The starting design is an antibody Fv directed at a secreted protein, or possibly one domain of it.

Target sequence: MFVTVVAVLCRLGASASGACVEEIVTDSNMTPEISMMQCAVGAQAPLAKWMGEHPIYHANWRLERYKCVPGHYEIKGRA

Starting design: VH: QVQLQESGPGLVKPSETLSLTCTVSGFSISDNAWHWVRQAPGKGLEWLGVILGDESSAYNTPFTSRLTISVDTSKNQFSLKLSSVTAADTAVYYCARNDSTAFDHWGQGTLVTVSS VL: EIVLTQSPDFQSVTPKEKVTITCRASQSIGFYLHWYQQKPDQSPKLLIKHASTLQSGIPSRFSGSGSGTDFTLTINSLEAEDAATYYCQQAASVPWTFGQGTKLEIK

Residues are numbered sequentially along each chain, not by an antibody scheme. The Fv spans a helical surface of the target and a neighbouring strand. On the helical side, heavy-chain Val50, Leu52 and Ala58 gather around target Met37, while light-chain Val94 and Trp96 meet target Val41. Light-chain Tyr32 reaches from target Gln44 and Ala48 across to Leu63. Along the strand, light-chain His50 and heavy-chain Ser100 hydrogen-bond to the target backbone, and light-chain Lys49 forms a salt bridge with target Glu64.

All structures and binding effects here are computed predictions, not experimental measurements.

## Candidate 1

Suppose heavy-chain L52Y + light-chain H50L are introduced. What happens to binding?

Result: It probably weakens, so the starting design stays. Leu52, in CDR-H2, rests against target Met36, Met37 and Ala40, and His50, in CDR-L2, hydrogen-bonds to the backbone of target Leu63. The variant cannot be placed reliably. Tyrosine may crowd the helix, and a leucine side chain cannot hydrogen-bond, but either substitution could be responsible.

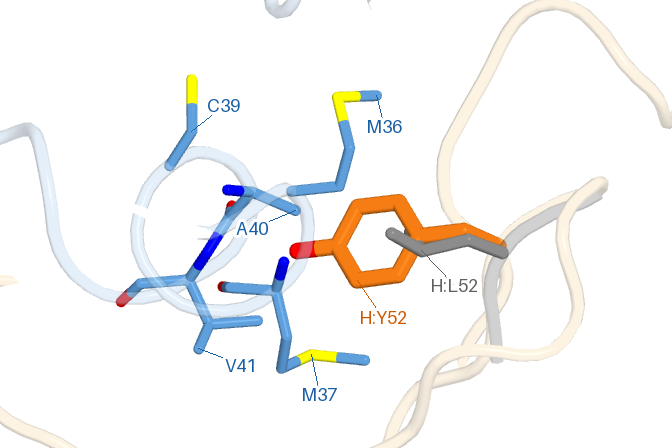
Heavy-chain L52Y, overlaid on the earlier pose, with the old side chain gray, the new one orange and target residues including Met36, Met37 and Ala40 blue. Each close-up shows one of several predicted models, with close polar atoms joined by dashes; a bond that most other predictions lack is treated as absent in the text.

## Candidate 2

Imagine a version that differs from the best design so far only by light-chain V94W. How does its affinity compare?

Result: Predicted affinity is lower, and the substitution is dropped. Val94, in CDR-L3, makes a compact hydrophobic contact with target Val41. No dependable pose emerges with tryptophan, whose large ring may not fit there.

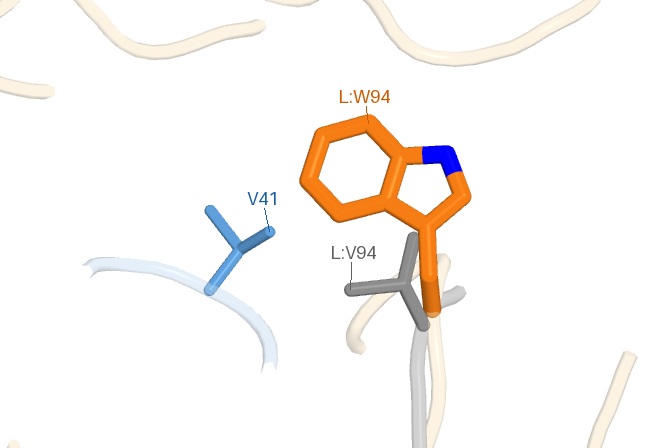
Light-chain V94W beside target Val41.

## Candidate 3

Would light-chain Y32F disrupt binding?

Result: No, it is predicted to enhance binding, and it is kept. Removing the hydroxyl from this CDR-L1 residue costs a hydrogen bond to the backbone of target Gln44, but the ring still lies against Gln44, Ala48 and Leu63. A hydroxyl must shed water to enter an interface, and this bond may not repay that cost.

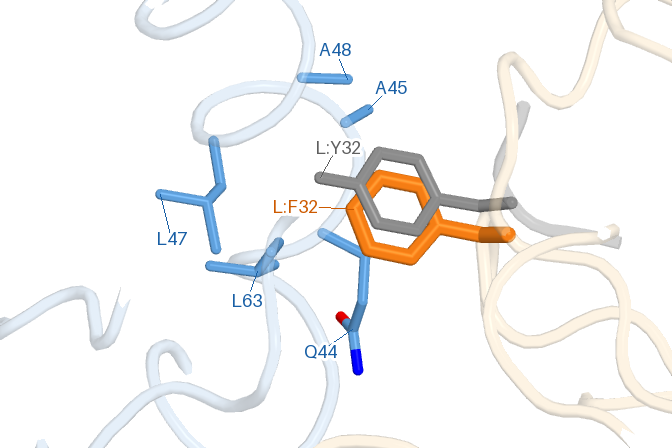
Light-chain Y32F among target Gln44, Ala48 and Leu63.

## Candidate 4

Up, down or flat: binding after heavy-chain S100M + heavy-chain T101M + light-chain V94M?

Result: Sharply down in the prediction, and none is kept. Beforehand, CDR-H3 Ser100 hydrogen-bonds to the backbone of target Tyr66, its neighbour Thr101 touches target Arg65, and light-chain Val94 meets target Val41. Long methionines may overfill these sites, but the variant's pose is too uncertain to tell.

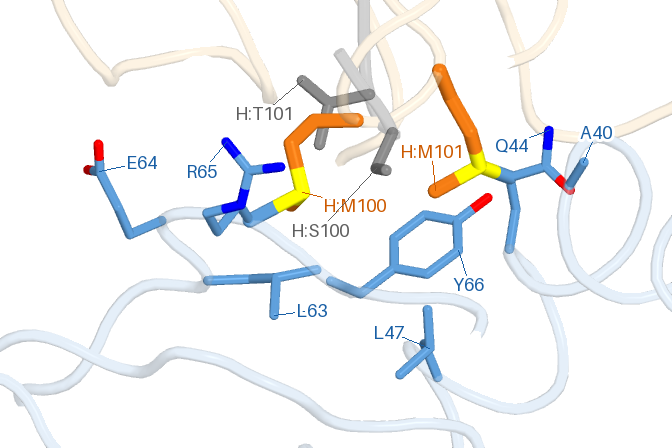
Heavy-chain S100M + T101M near target Gln44, Arg65 and Tyr66.

## Candidate 5

Suppose the binder takes heavy-chain S56G + light-chain A91V. How does binding respond?

Result: It likely weakens, and the pair is set aside. Before and after, heavy-chain position 56 only grazes target Met37, and light-chain position 91 only grazes target Gln44. Heavy-chain Glu55 even gains contact with target Met36. The contacts do not explain the decline.

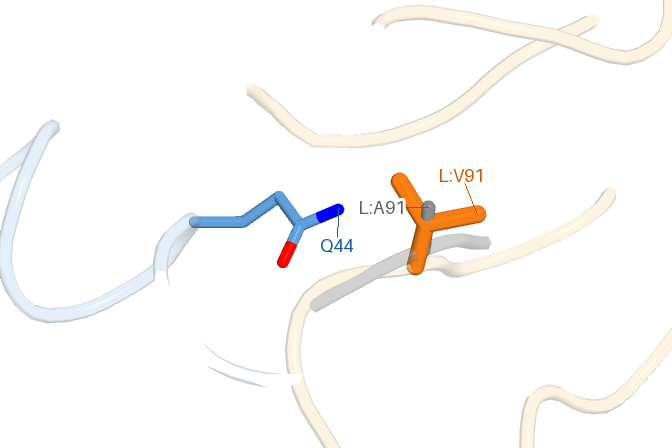
Light-chain A91V beside target Gln44.

## Candidate 6

Imagine the best design so far with light-chain A91Q + W96L. Where does its affinity stand?

Result: Far lower, as modelled, so both are dropped. In CDR-L3, Ala91 lies just within reach of target Gln44, and Trp96 covers target Val41. The variant has no trustworthy pose. Leucine may lack the ring's contact surface, or glutamine may need more room than is available.

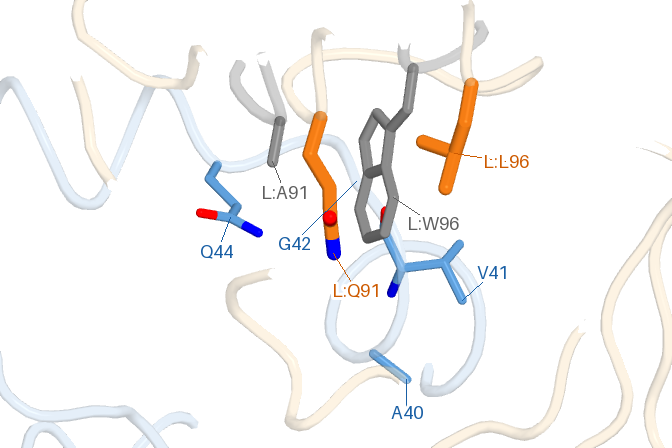
Light-chain A91Q + W96L near target Val41 and Gln44.

## Candidate 7

Would heavy-chain D99W + light-chain H50V disrupt binding?

Result: Yes, severe disruption is predicted, and neither is kept. Heavy-chain Asp99 sits near the positive target Arg65, though hardly in contact, and light-chain His50 bonds to the backbone of target Leu63. Both polar residues become hydrophobic, which plausibly suits this strand poorly, although the new arrangement remains uncertain.

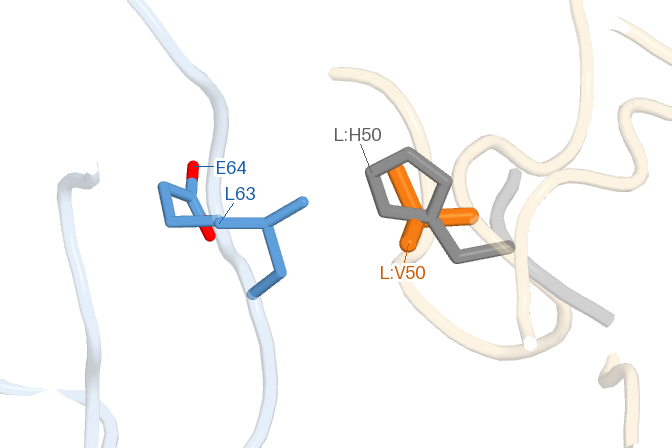
Light-chain H50V beside target Leu63 and Glu64.

## Candidate 8

Up, down or flat: binding after heavy-chain A58K?

Result: Up, by prediction, and Lys58 is carried forward with light-chain Phe32. Alanine at this CDR-H2 position reaches only target Met37, whereas lysine also reaches Val41. Its long hydrocarbon stem may be the useful part, since no salt bridge appears. The gain comes even though heavy-chain Leu52 loses target Ala40 and light-chain Phe32 loses target Ala48.

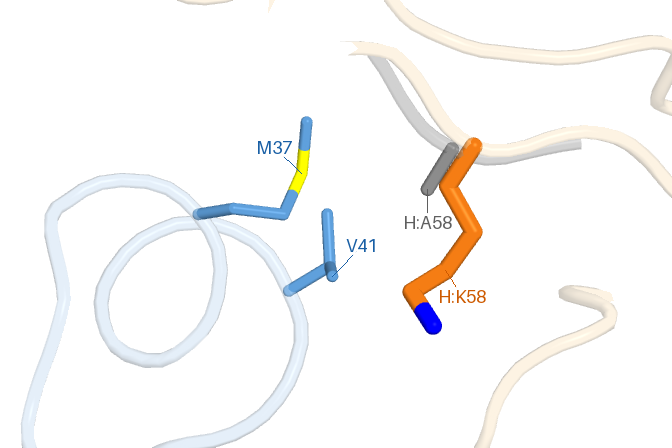
Heavy-chain A58K beside target Met37 and Val41.

## Candidate 9

Suppose light-chain F32Y is now introduced. What happens to binding?

Result: It probably weakens, and Phe32 stays. Tyrosine recovers its hydrogen bond to the backbone of target Gln44, but neighbouring light-chain Phe31 loses contact with target Ala48 and Met51. Satisfying the hydroxyl may pull the loop away from better packing. Phenylalanine is now preferred in two backgrounds.

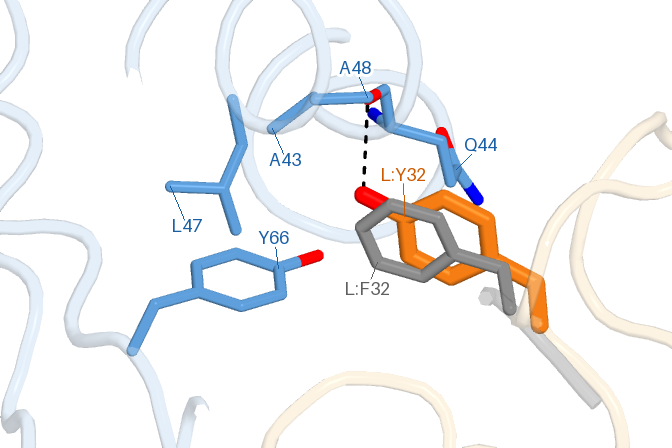
Light-chain F32Y near target Gln44, Leu47 and Ala48.

## Candidate 10

Imagine that heavy-chain L52K is the only change to the best design so far. How does affinity compare?

Result: It is predicted to be much lower, so Leu52 stays. Lysine touches the same target residues, Met36 and Met37, and light-chain Phe32 regains target Ala48, so lost contacts are not the explanation. More likely, a charge is costly against this hydrophobic patch, whereas heavy-chain Lys58 may be able to keep its tip in water.

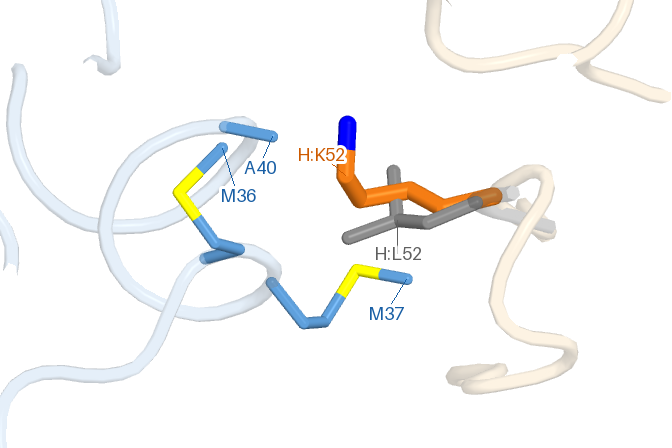
Heavy-chain L52K beside target Met36, Met37 and Ala40.

## Candidate 11

Would heavy-chain T101G + light-chain W96Y disrupt binding?

Result: No, modelled binding improves, and both are kept. Light-chain Tyr96 preserves the contact with target Val41 and adds a hydrogen bond to Gln44. Heavy-chain Gly101 largely gives up threonine's contacts with target Gln44 and Tyr66. Meanwhile heavy-chain Leu52 regains target Ala40, and light-chain Phe32 regains target Ala48. The smaller residues may let the Fv settle better, but their contributions cannot be separated.

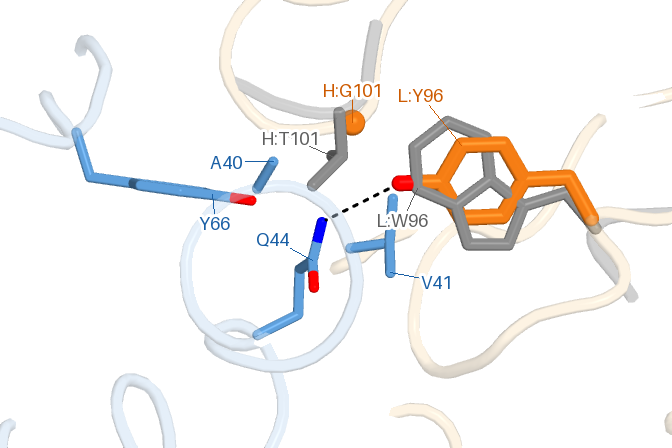
Light-chain W96Y + heavy-chain T101G around target Val41, Gln44 and Tyr66.

## Candidate 12

Up, down or flat: binding after heavy-chain D99Q + light-chain F32Y + light-chain T53N?

Result: Far down, as computed, and all are dropped. Heavy-chain Asp99 by now forms a salt bridge with target Arg65, which neutral glutamine reduces to simple contact. Light-chain Tyr32 bonds to the backbone of target Gln44 but loses Leu47 and Leu63, and light-chain Phe31 loses target Met51. Light-chain Asn53 adds a bond to the backbone of target Leu63. The new hydrogen bonds apparently cannot offset the lost charge pairing and packing.

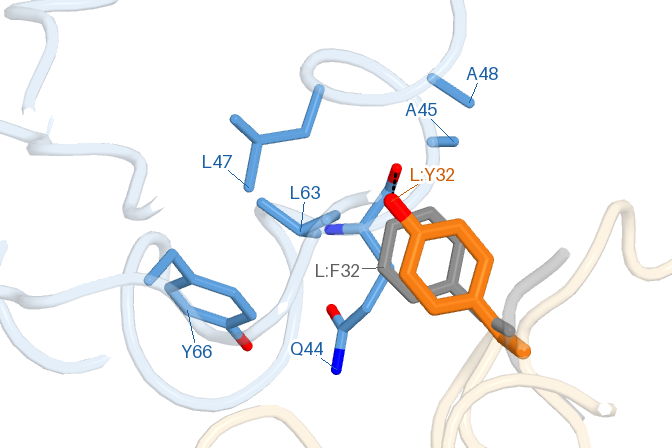
Light-chain F32Y among target Gln44, Leu47, Ala48 and Leu63.

## Candidate 13

Suppose light-chain G30E + A92Y + V94T are introduced. What becomes of binding?

Result: It likely improves, and all three are carried forward. Glu30 reaches target Ala48, where glycine has no lasting contact. Tyr92 turns a glancing touch on target Ala45 into packing, and Thr94, similar in size to valine, keeps target Val41. Light-chain Phe32 loses target Ala48, and light-chain Tyr96 loses its bond to target Gln44. Broader coverage of the helix may outweigh those losses, though no single substitution can be credited.

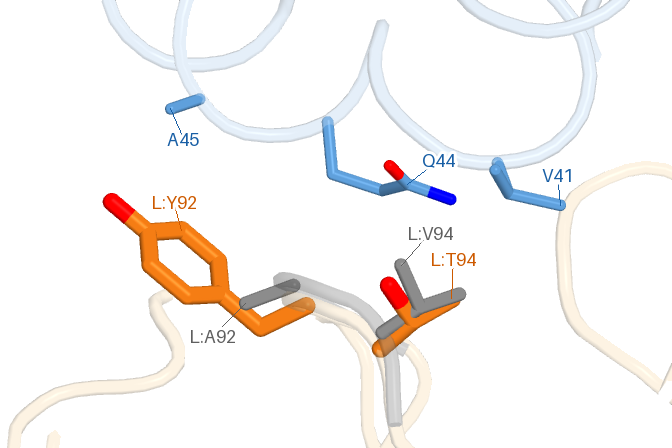
Light-chain A92Y + V94T along target Val41, Gln44 and Ala45.

## Candidate 14

Imagine adding heavy-chain A33I + heavy-chain A102R + light-chain I29V. How does affinity compare with the best design so far?

Result: Predicted affinity is roughly unchanged, and the set is not adopted. Heavy-chain Ile33 gains contact with target Ala40. Heavy-chain Arg102 bonds to the backbone of target Glu64 but brings its positive charge close to Arg65. Light-chain Lys49 and Thr53 lose hydrogen bonds to target Glu64 and Arg62 respectively, and light-chain position 29 still makes no steady contact. Gains and losses may cancel.

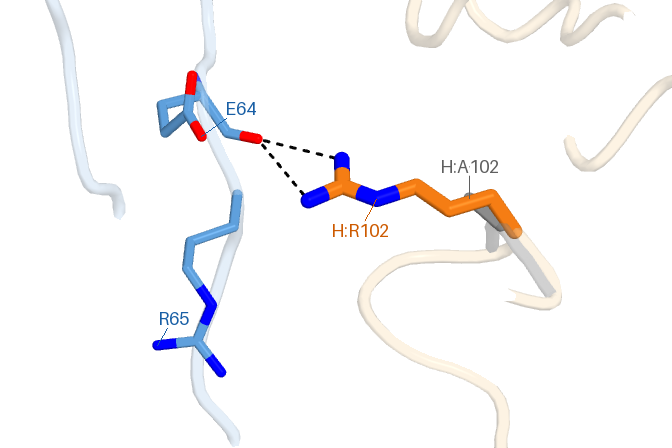
Heavy-chain A102R beside target Glu64 and Arg65.

## Candidate 15

Would heavy-chain G101S + light-chain H50Q + light-chain Y92K disrupt binding?

Result: Yes, binding is expected to weaken, and none is kept. Light-chain His50 lies against target Leu63 and now bonds to the backbone of Glu64, while glutamine scarcely reaches either. Light-chain Lys49 also loses its bond to that backbone. Light-chain Lys92 still touches target Ala45, and heavy-chain Ser101 remains marginal. A looser hold on the strand is a plausible cause, though not an isolated one.

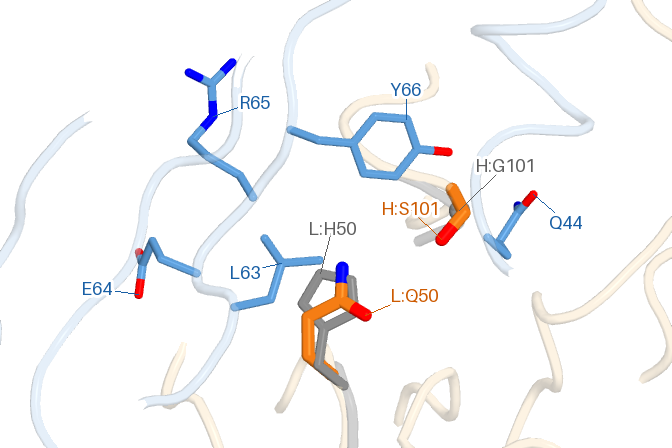
Light-chain H50Q + heavy-chain G101S near target Gln44, Leu63, Glu64 and Tyr66.

## Candidate 16

Up, down or flat: binding after heavy-chain S100N?

Result: Down in the prediction, so Ser100 stays. Asparagine keeps serine's contacts with target Arg65 and Tyr66, including the backbone hydrogen bond. Elsewhere, light-chain Lys49 loses both its salt bridge and its hydrogen bond to target Glu64, and light-chain Phe31 loses target Met51. The larger residue may shift how the whole Fv sits.

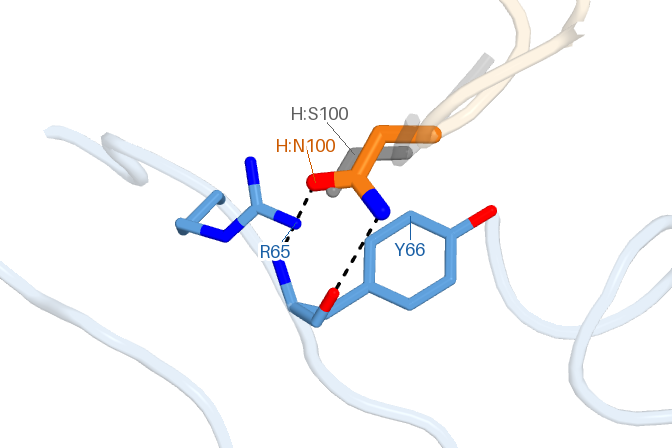
Heavy-chain S100N beside target Arg65 and Tyr66.

## Candidate 17

Suppose heavy-chain S100M + light-chain F31W are introduced. What happens to binding?

Result: It probably weakens greatly, and both are dropped. Methionine spreads along target Leu63 to Tyr66 but loses serine's backbone hydrogen bond. Tryptophan keeps target Ala48 while losing Met51 and Leu63. Heavy-chain Asp99 loses its salt bridge to target Arg65, and light-chain Lys49 loses both links to target Glu64. Added bulk seems to displace the polar contacts along the strand.

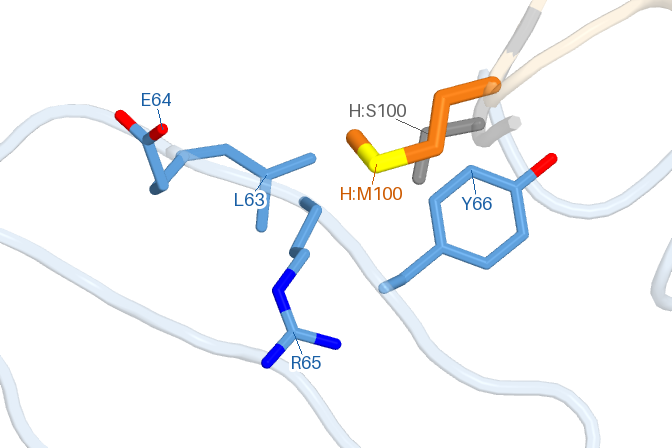
Heavy-chain S100M along target Leu63, Glu64, Arg65 and Tyr66.

## The design and its target

The best design overall is candidate 13, predicted to bind far better than the start, with a confidently modelled interface. It carries heavy-chain A58K + T101G and light-chain G30E + Y32F + A92Y + V94T + W96Y.

Final design: VH: QVQLQESGPGLVKPSETLSLTCTVSGFSISDNAWHWVRQAPGKGLEWLGVILGDESSKYNTPFTSRLTISVDTSKNQFSLKLSSVTAADTAVYYCARNDSGAFDHWGQGTLVTVSS VL: EIVLTQSPDFQSVTPKEKVTITCRASQSIEFFLHWYQQKPDQSPKLLIKHASTLQSGIPSRFSGSGSGTDFTLTINSLEAEDAATYYCQQAYSTPYTFGQGTKLEIK

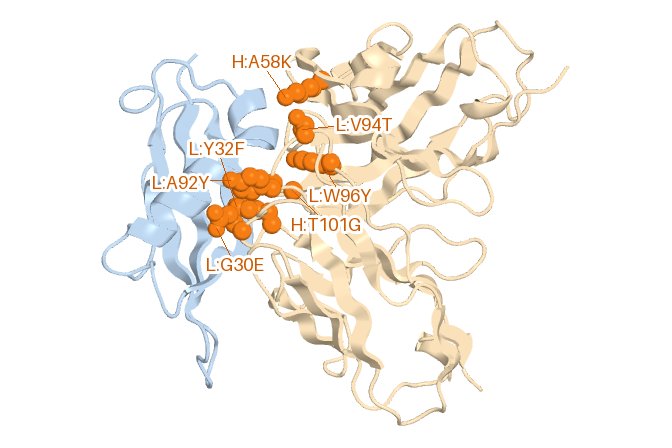
The final complex, with the target pale blue, the binder pale orange and the side chains that differ from the start as orange spheres.

On the helical surface, the predictions favor nonpolar packing. Target Met37 is held by heavy-chain Val50, Leu52 and the long Lys58. Target Val41 suits a compact residue at light-chain 94 and an aromatic one at 96. Light-chain Phe31 covers target Ala48, Met51 and Leu63, while at light-chain 32 phenylalanine does better than tyrosine against target Gln44. Light-chain Glu30, Tyr92, Thr94 and Tyr96 and heavy-chain Gly101 are supported only as members of groups.

Along the strand, the predictions favor matched charges and hydrogen bonds to the backbone. Heavy-chain Asp99 pairs with target Arg65, and light-chain Lys49 with target Glu64. Light-chain His50 and the small heavy-chain Ser100 bond to the backbone, and light-chain Thr53 reaches target Arg62.

They argue against lysine at heavy-chain 52, larger residues at heavy-chain 100 or light-chain 94, and a hydroxyl on the ring at light-chain 32. Replacing light-chain His50 or heavy-chain Asp99 also looks risky, although both are tested only in combinations. On this target, an added contact tends not to pay when it unsettles the strand's salt bridges and hydrogen bonds.